# A nanobody against a Xenorhabdus virulence-associated protein

The target is a virulence-associated protein from Xenorhabdus: MTKRMPPHPECYISEEMVHLNMSLKELAQAMDVSPSTIWQLVEGRVAVTPAMAVRLSIALGSTAEMWLRLQEAYTAAIEK

The starting nanobody, numbered sequentially along its chain: QVQLQESGGGLVQPGGSLRLSCAASGRLENLYNQSWFRQAPGKEREFVAVALVRLRDTFYADSVQGRFTVSRDDAKNTVYLQMNSLKPEDTAVYYCAIRFRGSPGYDYRYWGQGTQVTVSA

In silico complex, binder last:
């Protein structure tokens, strides 16, 4: 991470995809969602919800709590 | 500061092909996406295709899947859109846009001026 504000959750998602050599379609399959959903998530157009955090933890690792904390930190930093 | 310059638009018959280019210059550290959008008269701007720079991947809108191919020349920071099997419905102004990794927003902040593509008999 090269930024000073909390990284957008997409940064962590894309970084893990790079490490795992996963495509958008492969992640979509692992998470049982559409590729369009993964595109919107990686683009930052949708927030990481509790349900999505669980799916991310299964597909990419870590915990649902970690994914949610990344989203919360980013959301707090961009508002106000 | 970032500057985007599109080129390659024109008039083409249905079934024809065009290749659009978008050269990016300026401060390009942490470039995340180079994307193509289009806007037909009286319609909202819609997503067409993206080159995901970090992920080395691509994604396409359903309406162009299989007909359009996006590619990128990393040395020139230039993205291309090869448009094959063009249809009158593809008529629009095509815009190049970029997004940086870790930016504070979800939107594209840098847009080109657009290049007109017209597909008609």
């Amino acid at each position: 991470m090269t930024k000073r504000m909390p990284p957008h959750p997409e940064c962590y998602i894309s970084e893990e995809m790079v490490h795992l050599n996963m495509s958008l379609k492969e992640l979509a399959q692992a998470m049982d969602v559409s590729p369009s959903t993964i595109w919107q998530l990686v683009e930052g157009r949708v927030a990481v919800t509790p349900a999505m955090a669980v799916r991310l933890s299964i597909a990419l690792g870590s915990t649902a709590e970690m994914w949610l904390r990344l989203q919360e930190a980013y959301t707090a930093a961009i508002e106000k | 500061q970032v500057q985007l310059q599109e080129s390659g638009g024109g008039l083409v018959q249905p079934g024809g092909s065009l290749r659009l280019s978008c050269a990016a210059s300026g401060r390009l550290e942490n470039l995340y996406n180079q994307s193509w959008f289009r806007q037909a008269p009286g319609k909202e701007r819609e997503f067409v295709a993206v080159a995901l720079v970090r992920l080395r991947d691509t994604f396409y809108a359903d309406s162009v899947q299989g007909r359009f191919t996006v590619s990128r020349d990393d040395a020139k920071n230039t993205v291309y859109l090869q448009m094959n099997s063009l249809k009158p419905e593809d008529t629009a102004v095509y815009y190049c846009a970029i997004r940086f990794r870790g930016s504070p927003g979800y939107d594209y902040r840098y847009w080109g001026q657009g290049t007109q593509v017209t597909v008609s008999a």

All structures and outcomes here are computed predictions, not experimental measurements.

## Contacts across the three loops

The first mutant changes the binder's proline 104 to tyrosine, and is predicted to hold the target less well. Pro104, in CDR3, only grazes target Tyr74, and the mutant cannot be placed confidently, so contacts say little about why. The starting design remains the template, the best design so far, on which each mutant is built.

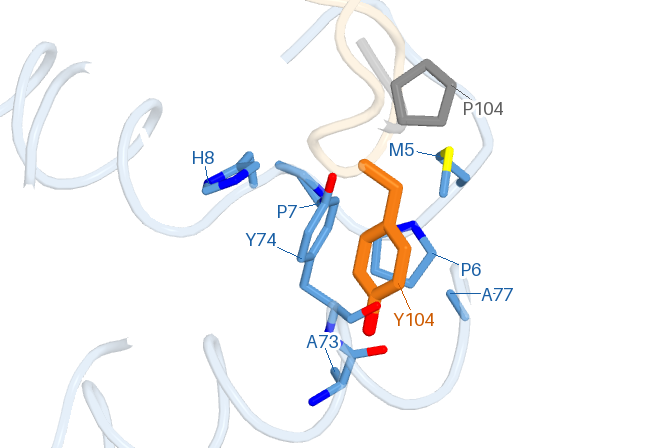
Proline 104 to tyrosine on the template's pose, old side chain gray and new orange, with target residues including Met5, His8 and Tyr74 in blue. Only one of the repeated predictions is pictured each time, with dashes for its possible hydrogen bonds; some don't hold up in repeat predictions, and the text doesn't count them.

Changing tyrosine 32 to lysine, asparagine 33 to serine and phenylalanine 59 to tyrosine leaves modelled affinity far higher. Where Tyr32 lay against target Glu10, Lys32 forms a salt bridge. Ser33 preserves a hydrogen bond to target Glu43, while Tyr59 keeps the ring's packing and adds a hydrogen bond to the backbone of target Ser36. Both additions plausibly help, although binder Arg99 loses its salt bridges. All three substitutions enter the template.

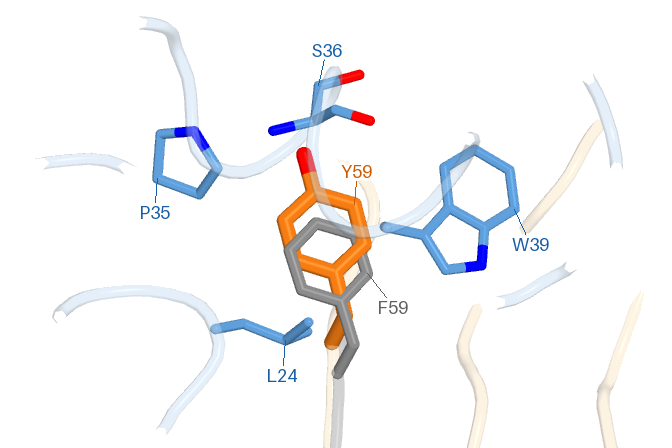
Phenylalanine 59 to tyrosine, beside target Leu24, Pro35, Ser36 and Trp39.

With lysine 32 to asparagine, leucine 55 to tyrosine and tyrosine 108 to tryptophan, the binder is expected to fall far short of the template. No reliable pose emerges. Asparagine cannot keep the salt bridge, and bulkier rings may fit poorly where Leu55 met target Met17 and Val42, or where Tyr108 bonded to target Glu43.

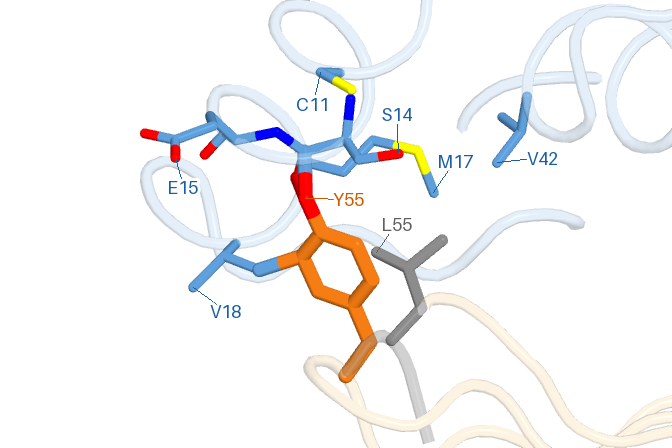
Leucine 55 to tyrosine, near target Met17, Val18 and Val42.

According to the prediction, aspartate 107 to glutamate makes the binder no better or worse at holding the target. Neither acid makes a steady contact, and the template keeps Asp107.

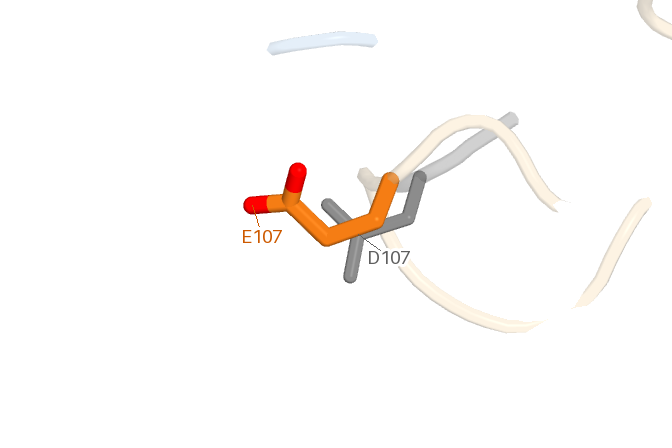
Aspartate 107 to glutamate, with no target residue close enough to draw.

The model suggests that arginine 54 to methionine, aspartate 57 to alanine and tyrosine 106 to leucine leave affinity far lower. The pose is uncertain, but much is removed: Arg54 paired with target Glu15, Asp57 bonded to the backbone of target Leu24, and Tyr106 covered a patch including target His8, Val46 and Tyr74. Any of these losses could matter.

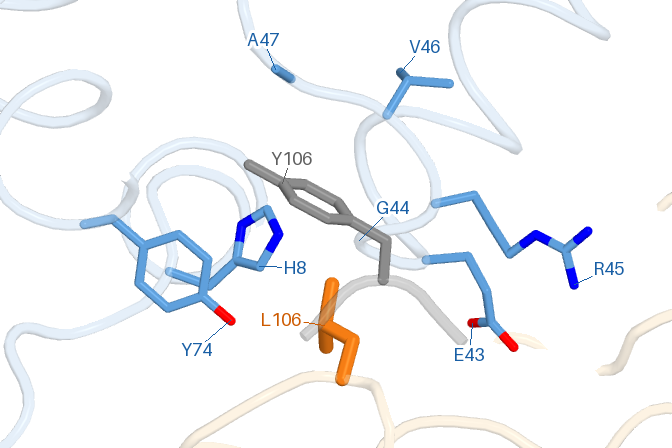
Tyrosine 106 to leucine on the template's pose, near target His8, Val46 and Tyr74.

With leucine 52 to tyrosine, glycine 105 to glutamate and tyrosine 106 to proline, the binder is predicted to outbind the template. Leu52 touched only target Leu24; Tyr52 also reaches target Val42 and hydrogen-bonds to Glu43. Glu105 merely brushes target Tyr74, where glycine made a backbone hydrogen bond, and Pro106 trades the tyrosine's broad patch for target Gly44. The gain at 52, with binder Arg99 again bridging to target Glu10, may outweigh these losses. All three are carried forward.

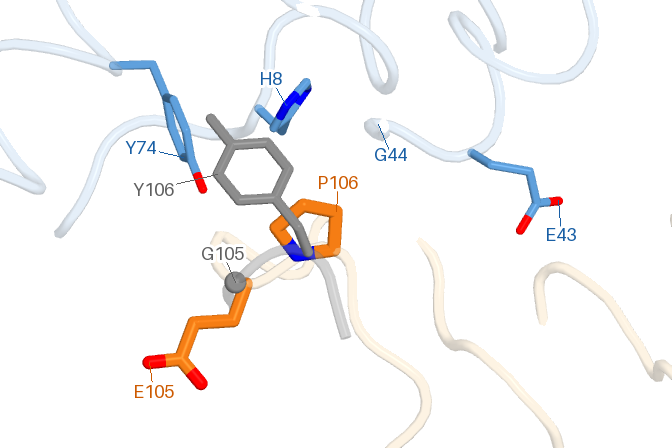
Tyrosine 106 to proline and glycine 105 to glutamate, with the old binder laid onto the new pose, near target His8, Gly44 and Tyr74.

## Around target Glu10 and Glu43

Phenylalanine 100 to leucine with aspartate 107 to glutamate improves the predicted hold, and both join the template. Neither position steadily touches the target. Since Glu107 alone was neutral on an earlier template, Leu100 is the likelier contributor, perhaps by adjusting the loop: binder Tyr108 now packs against target Glu43.

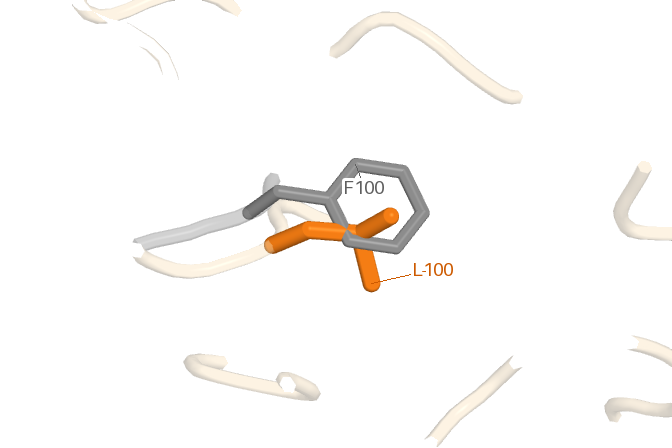
Phenylalanine 100 to leucine, with no target residue within drawing distance.

Arginine 99 to tyrosine with glutamate 105 to aspartate leaves computed affinity far lower. Arg99 formed salt bridges to target Glu10 and Glu43, whereas neutral Tyr99 only hydrogen-bonds to the former. Binder Tyr108 also lets go of target Glu43, and Asp105 loses a faint touch on target Met5. Removing a positive charge between two acids is the likeliest cost.

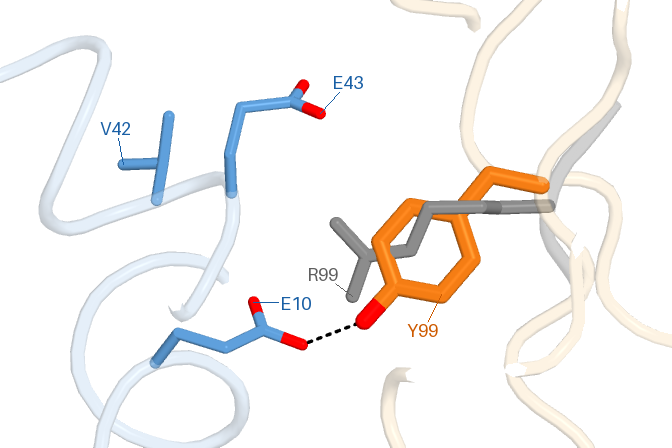
Arginine 99 to tyrosine, beside target Glu10, Val42 and Glu43.

With glutamate 29 to phenylalanine, leucine 31 to isoleucine and arginine 109 to alanine, the binder is expected to underperform the template. None of these positions has a steady target contact before or after, so the effect is presumably indirect. Hydrogen bonds from binder Lys32 and Arg99 rearrange, and Tyr108 loses its packing against target Glu43.

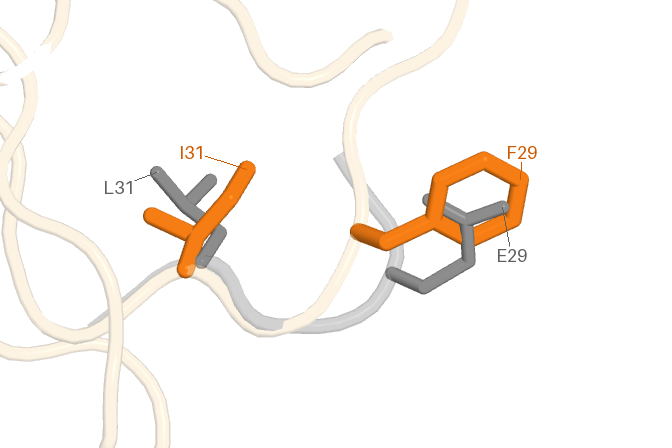
Glutamate 29 to phenylalanine and leucine 31 to isoleucine, with no target residue near enough to show.

## The CDR2 face and its neighbours

Tyrosine 52 to threonine, glutamate 105 to aspartate and proline 106 to valine greatly weaken the predicted hold. Without a trustworthy pose the cause is open, though threonine seems too short to span target Leu24, Val42 and Glu43, and valine lacks the backbone constraint proline provided beside target His8 and Gly44.

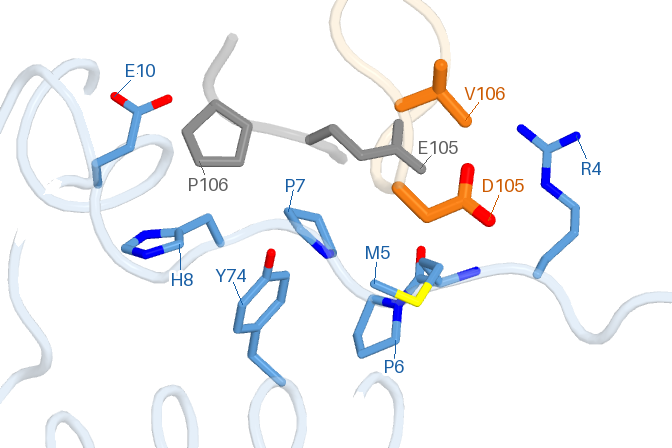
Proline 106 to valine and glutamate 105 to aspartate on the template's pose, near target Met5, His8 and Tyr74.

The model suggests that lysine 32 to tyrosine, arginine 54 to lysine and aspartate 57 to asparagine lower affinity. Asn57 keeps the aspartate's contacts with target Ser23 and Leu24. Tyr32, however, gives up the salt bridge to target Glu10, and Lys54, though still positive, loses the one to target Glu15 and scarcely reaches Val18. The missing ion pairs are the probable cause.

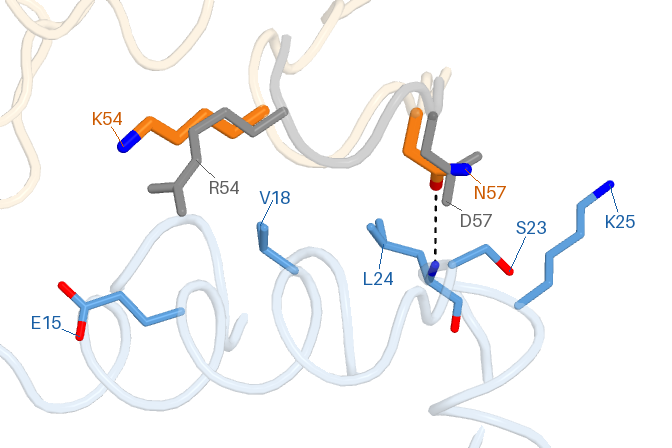
Aspartate 57 to asparagine and arginine 54 to lysine, near target Glu15, Val18, Ser23 and Leu24.

With tyrosine 59 to arginine and serine 103 to aspartate, the binder is predicted to trail the template badly. Tyr59 lay against target Leu24, Pro35, Ser36 and Trp39, of which arginine retains only Trp39. Position 103 skims target Cys11 either way, so the likelier problem is a flexible, charged chain on a largely nonpolar patch.

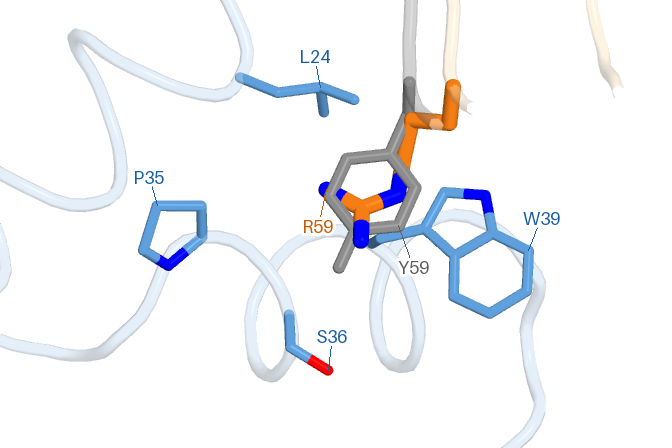
Tyrosine 59 to arginine, beside target Leu24, Pro35, Ser36 and Trp39.

According to the prediction, tyrosine 52 to valine with leucine 55 to glutamine makes the binder much worse at holding the target. Its placement is uncertain. Valine lacks the tyrosine's reach and hydroxyl, and a polar amide probably suits target Met17 and Val18 less well than leucine did.

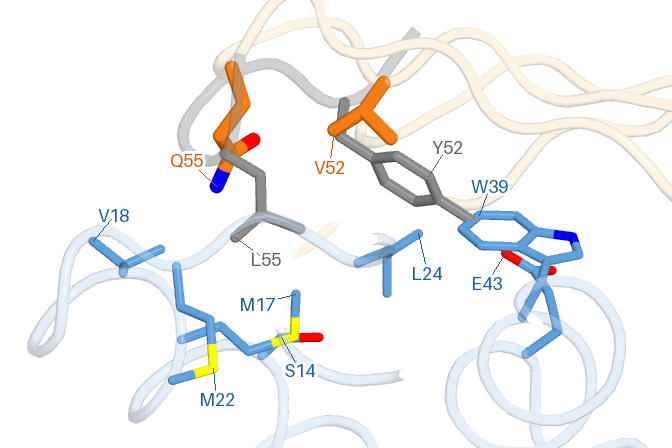
Leucine 55 to glutamine and tyrosine 52 to valine, near target Met17, Val18, Leu24 and Glu43.

## The CDR3 tip and the central aromatics

Proline 106 to glutamine leaves modelled affinity lower. Glutamine gains a hydrogen bond to target Tyr74 but loses the packing against target His8 and Gly44, and binder Tyr108 no longer packs against target Glu43. Proline's fit or rigidity seems worth more than the new bond.

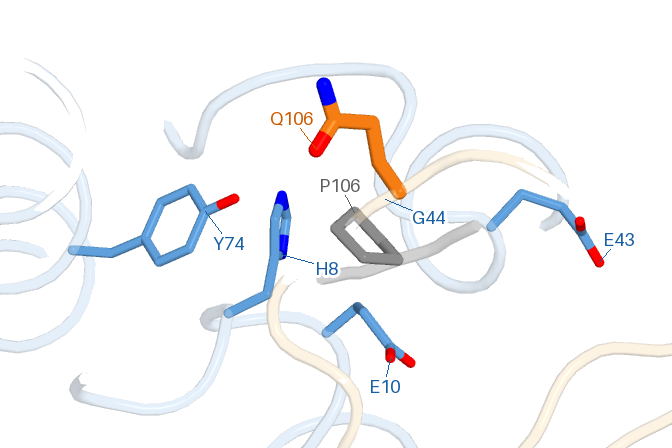
Proline 106 to glutamine, near target His8, Gly44 and Tyr74.

With arginine 101 to glutamate, the binder is expected to outbind the template, and replaces it. Arg101 only grazed target Glu15, and Glu101 makes no steady contact. Binder Tyr52 gains packing against target Glu43 while Lys32 loses a hydrogen bond to target Ser14, which does not clearly explain the benefit.

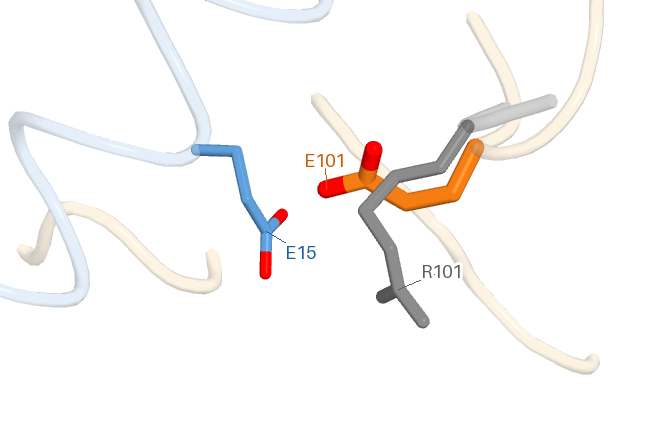
Arginine 101 to glutamate, near target Glu15.

Lysine 32 to leucine, valine 50 to tryptophan and proline 104 to methionine sharply weaken the predicted hold. Trp50 reaches target Leu24, Trp39 and Glu43, where valine made little contact, but the pose shifts and binder Tyr52 loses packing and its hydrogen bond, perhaps crowded out. Leu32 forfeits the salt bridge to target Glu10, and Met104 the backbone hydrogen bond with target His8.

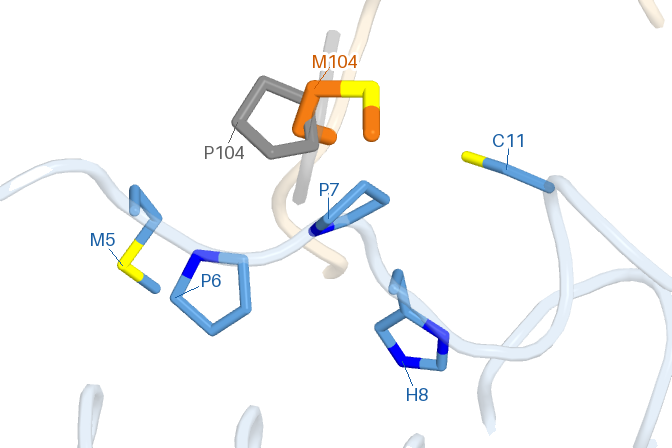
Proline 104 to methionine, near target Met5, Pro7 and His8.

The model suggests that tyrosine 52 to phenylalanine, leucine 55 to isoleucine and tyrosine 59 to phenylalanine leave affinity far lower. Both rings stay packed, but Phe52 cannot hydrogen-bond to target Glu43, and Ile55 keeps target Met17 while losing Val18. Hydroxyls and branching may therefore matter, though their shares cannot be separated.

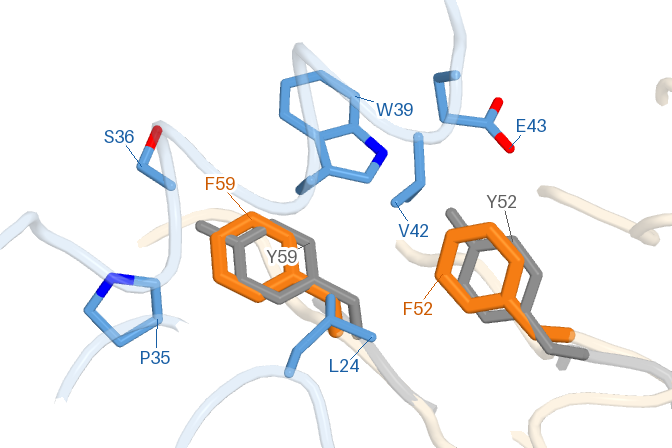
Tyrosines 52 and 59 to phenylalanine, beside target Leu24, Ser36, Trp39 and Glu43.

With glutamate 105 to glycine, the binder is predicted to underperform the template. Packing against target Met5 disappears, as does the backbone hydrogen bond between binder Pro104 and target His8. Glycine may leave the loop tip too flexible.

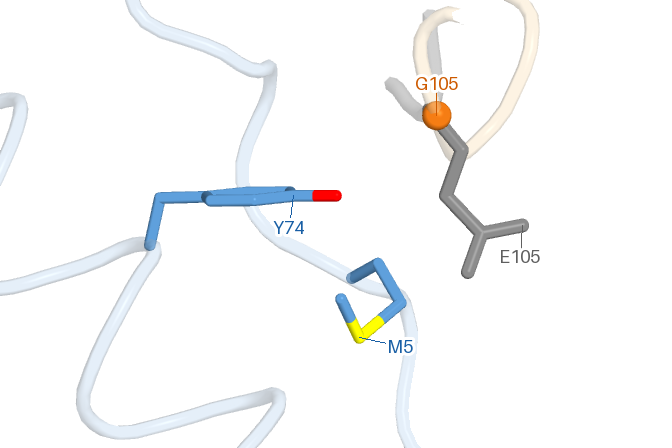
Glutamate 105 to glycine, near target Met5 and Tyr74.

## The interface as a whole

The best design is the template that acquired Glu101, with a confidently modelled interface and far better predicted binding than the start. It also carries Lys32, Ser33, Tyr52, Tyr59, Leu100, Glu105, Pro106 and Glu107.

Its sequence: QVQLQESGGGLVQPGGSLRLSCAASGRLENLKSQSWFRQAPGKEREFVAVAYVRLRDTYYADSVQGRFTVSRDDAKNTVYLQMNSLKPEDTAVYYCAIRLEGSPEPEYRYWGQGTQVTVSA

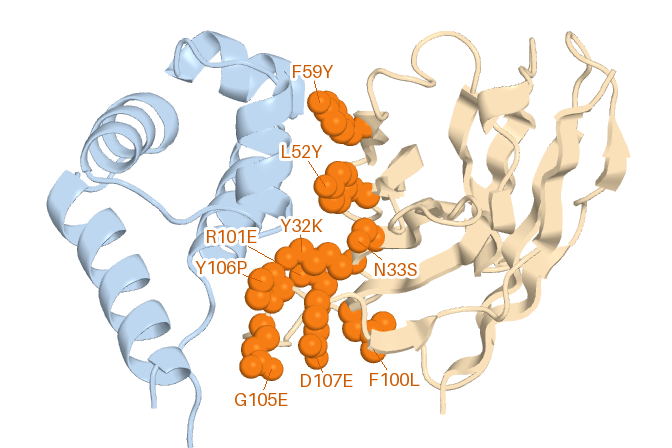
The final complex, target pale blue and binder pale orange, with side chains that differ from the start as orange spheres.

The predictions favor positive charges placed to meet the target's acids: binder Lys32 at target Glu10, Arg54 at Glu15, and Arg99 between Glu10 and Glu43. They favor tyrosines at binder positions 52 and 108 to hydrogen-bond with target Glu43, and at 59 to cover target Leu24 and Trp39. Binder Phe47 also rests on target Trp39, Leu55 fits target Met17 and Val18, and Asp57 bonds to the backbone of target Leu24. In CDR3, single substitutions support Pro104, Glu105 and Pro106 beside target Met5 and His8, and glutamate over arginine at 101, so positive charge is not favored everywhere.

The predictions disfavor breaking the salt bridges, shortening position 52, removing the ring at 59, replacing Leu55 or crowding position 50. These cautions come from combined substitutions, so each is an inference.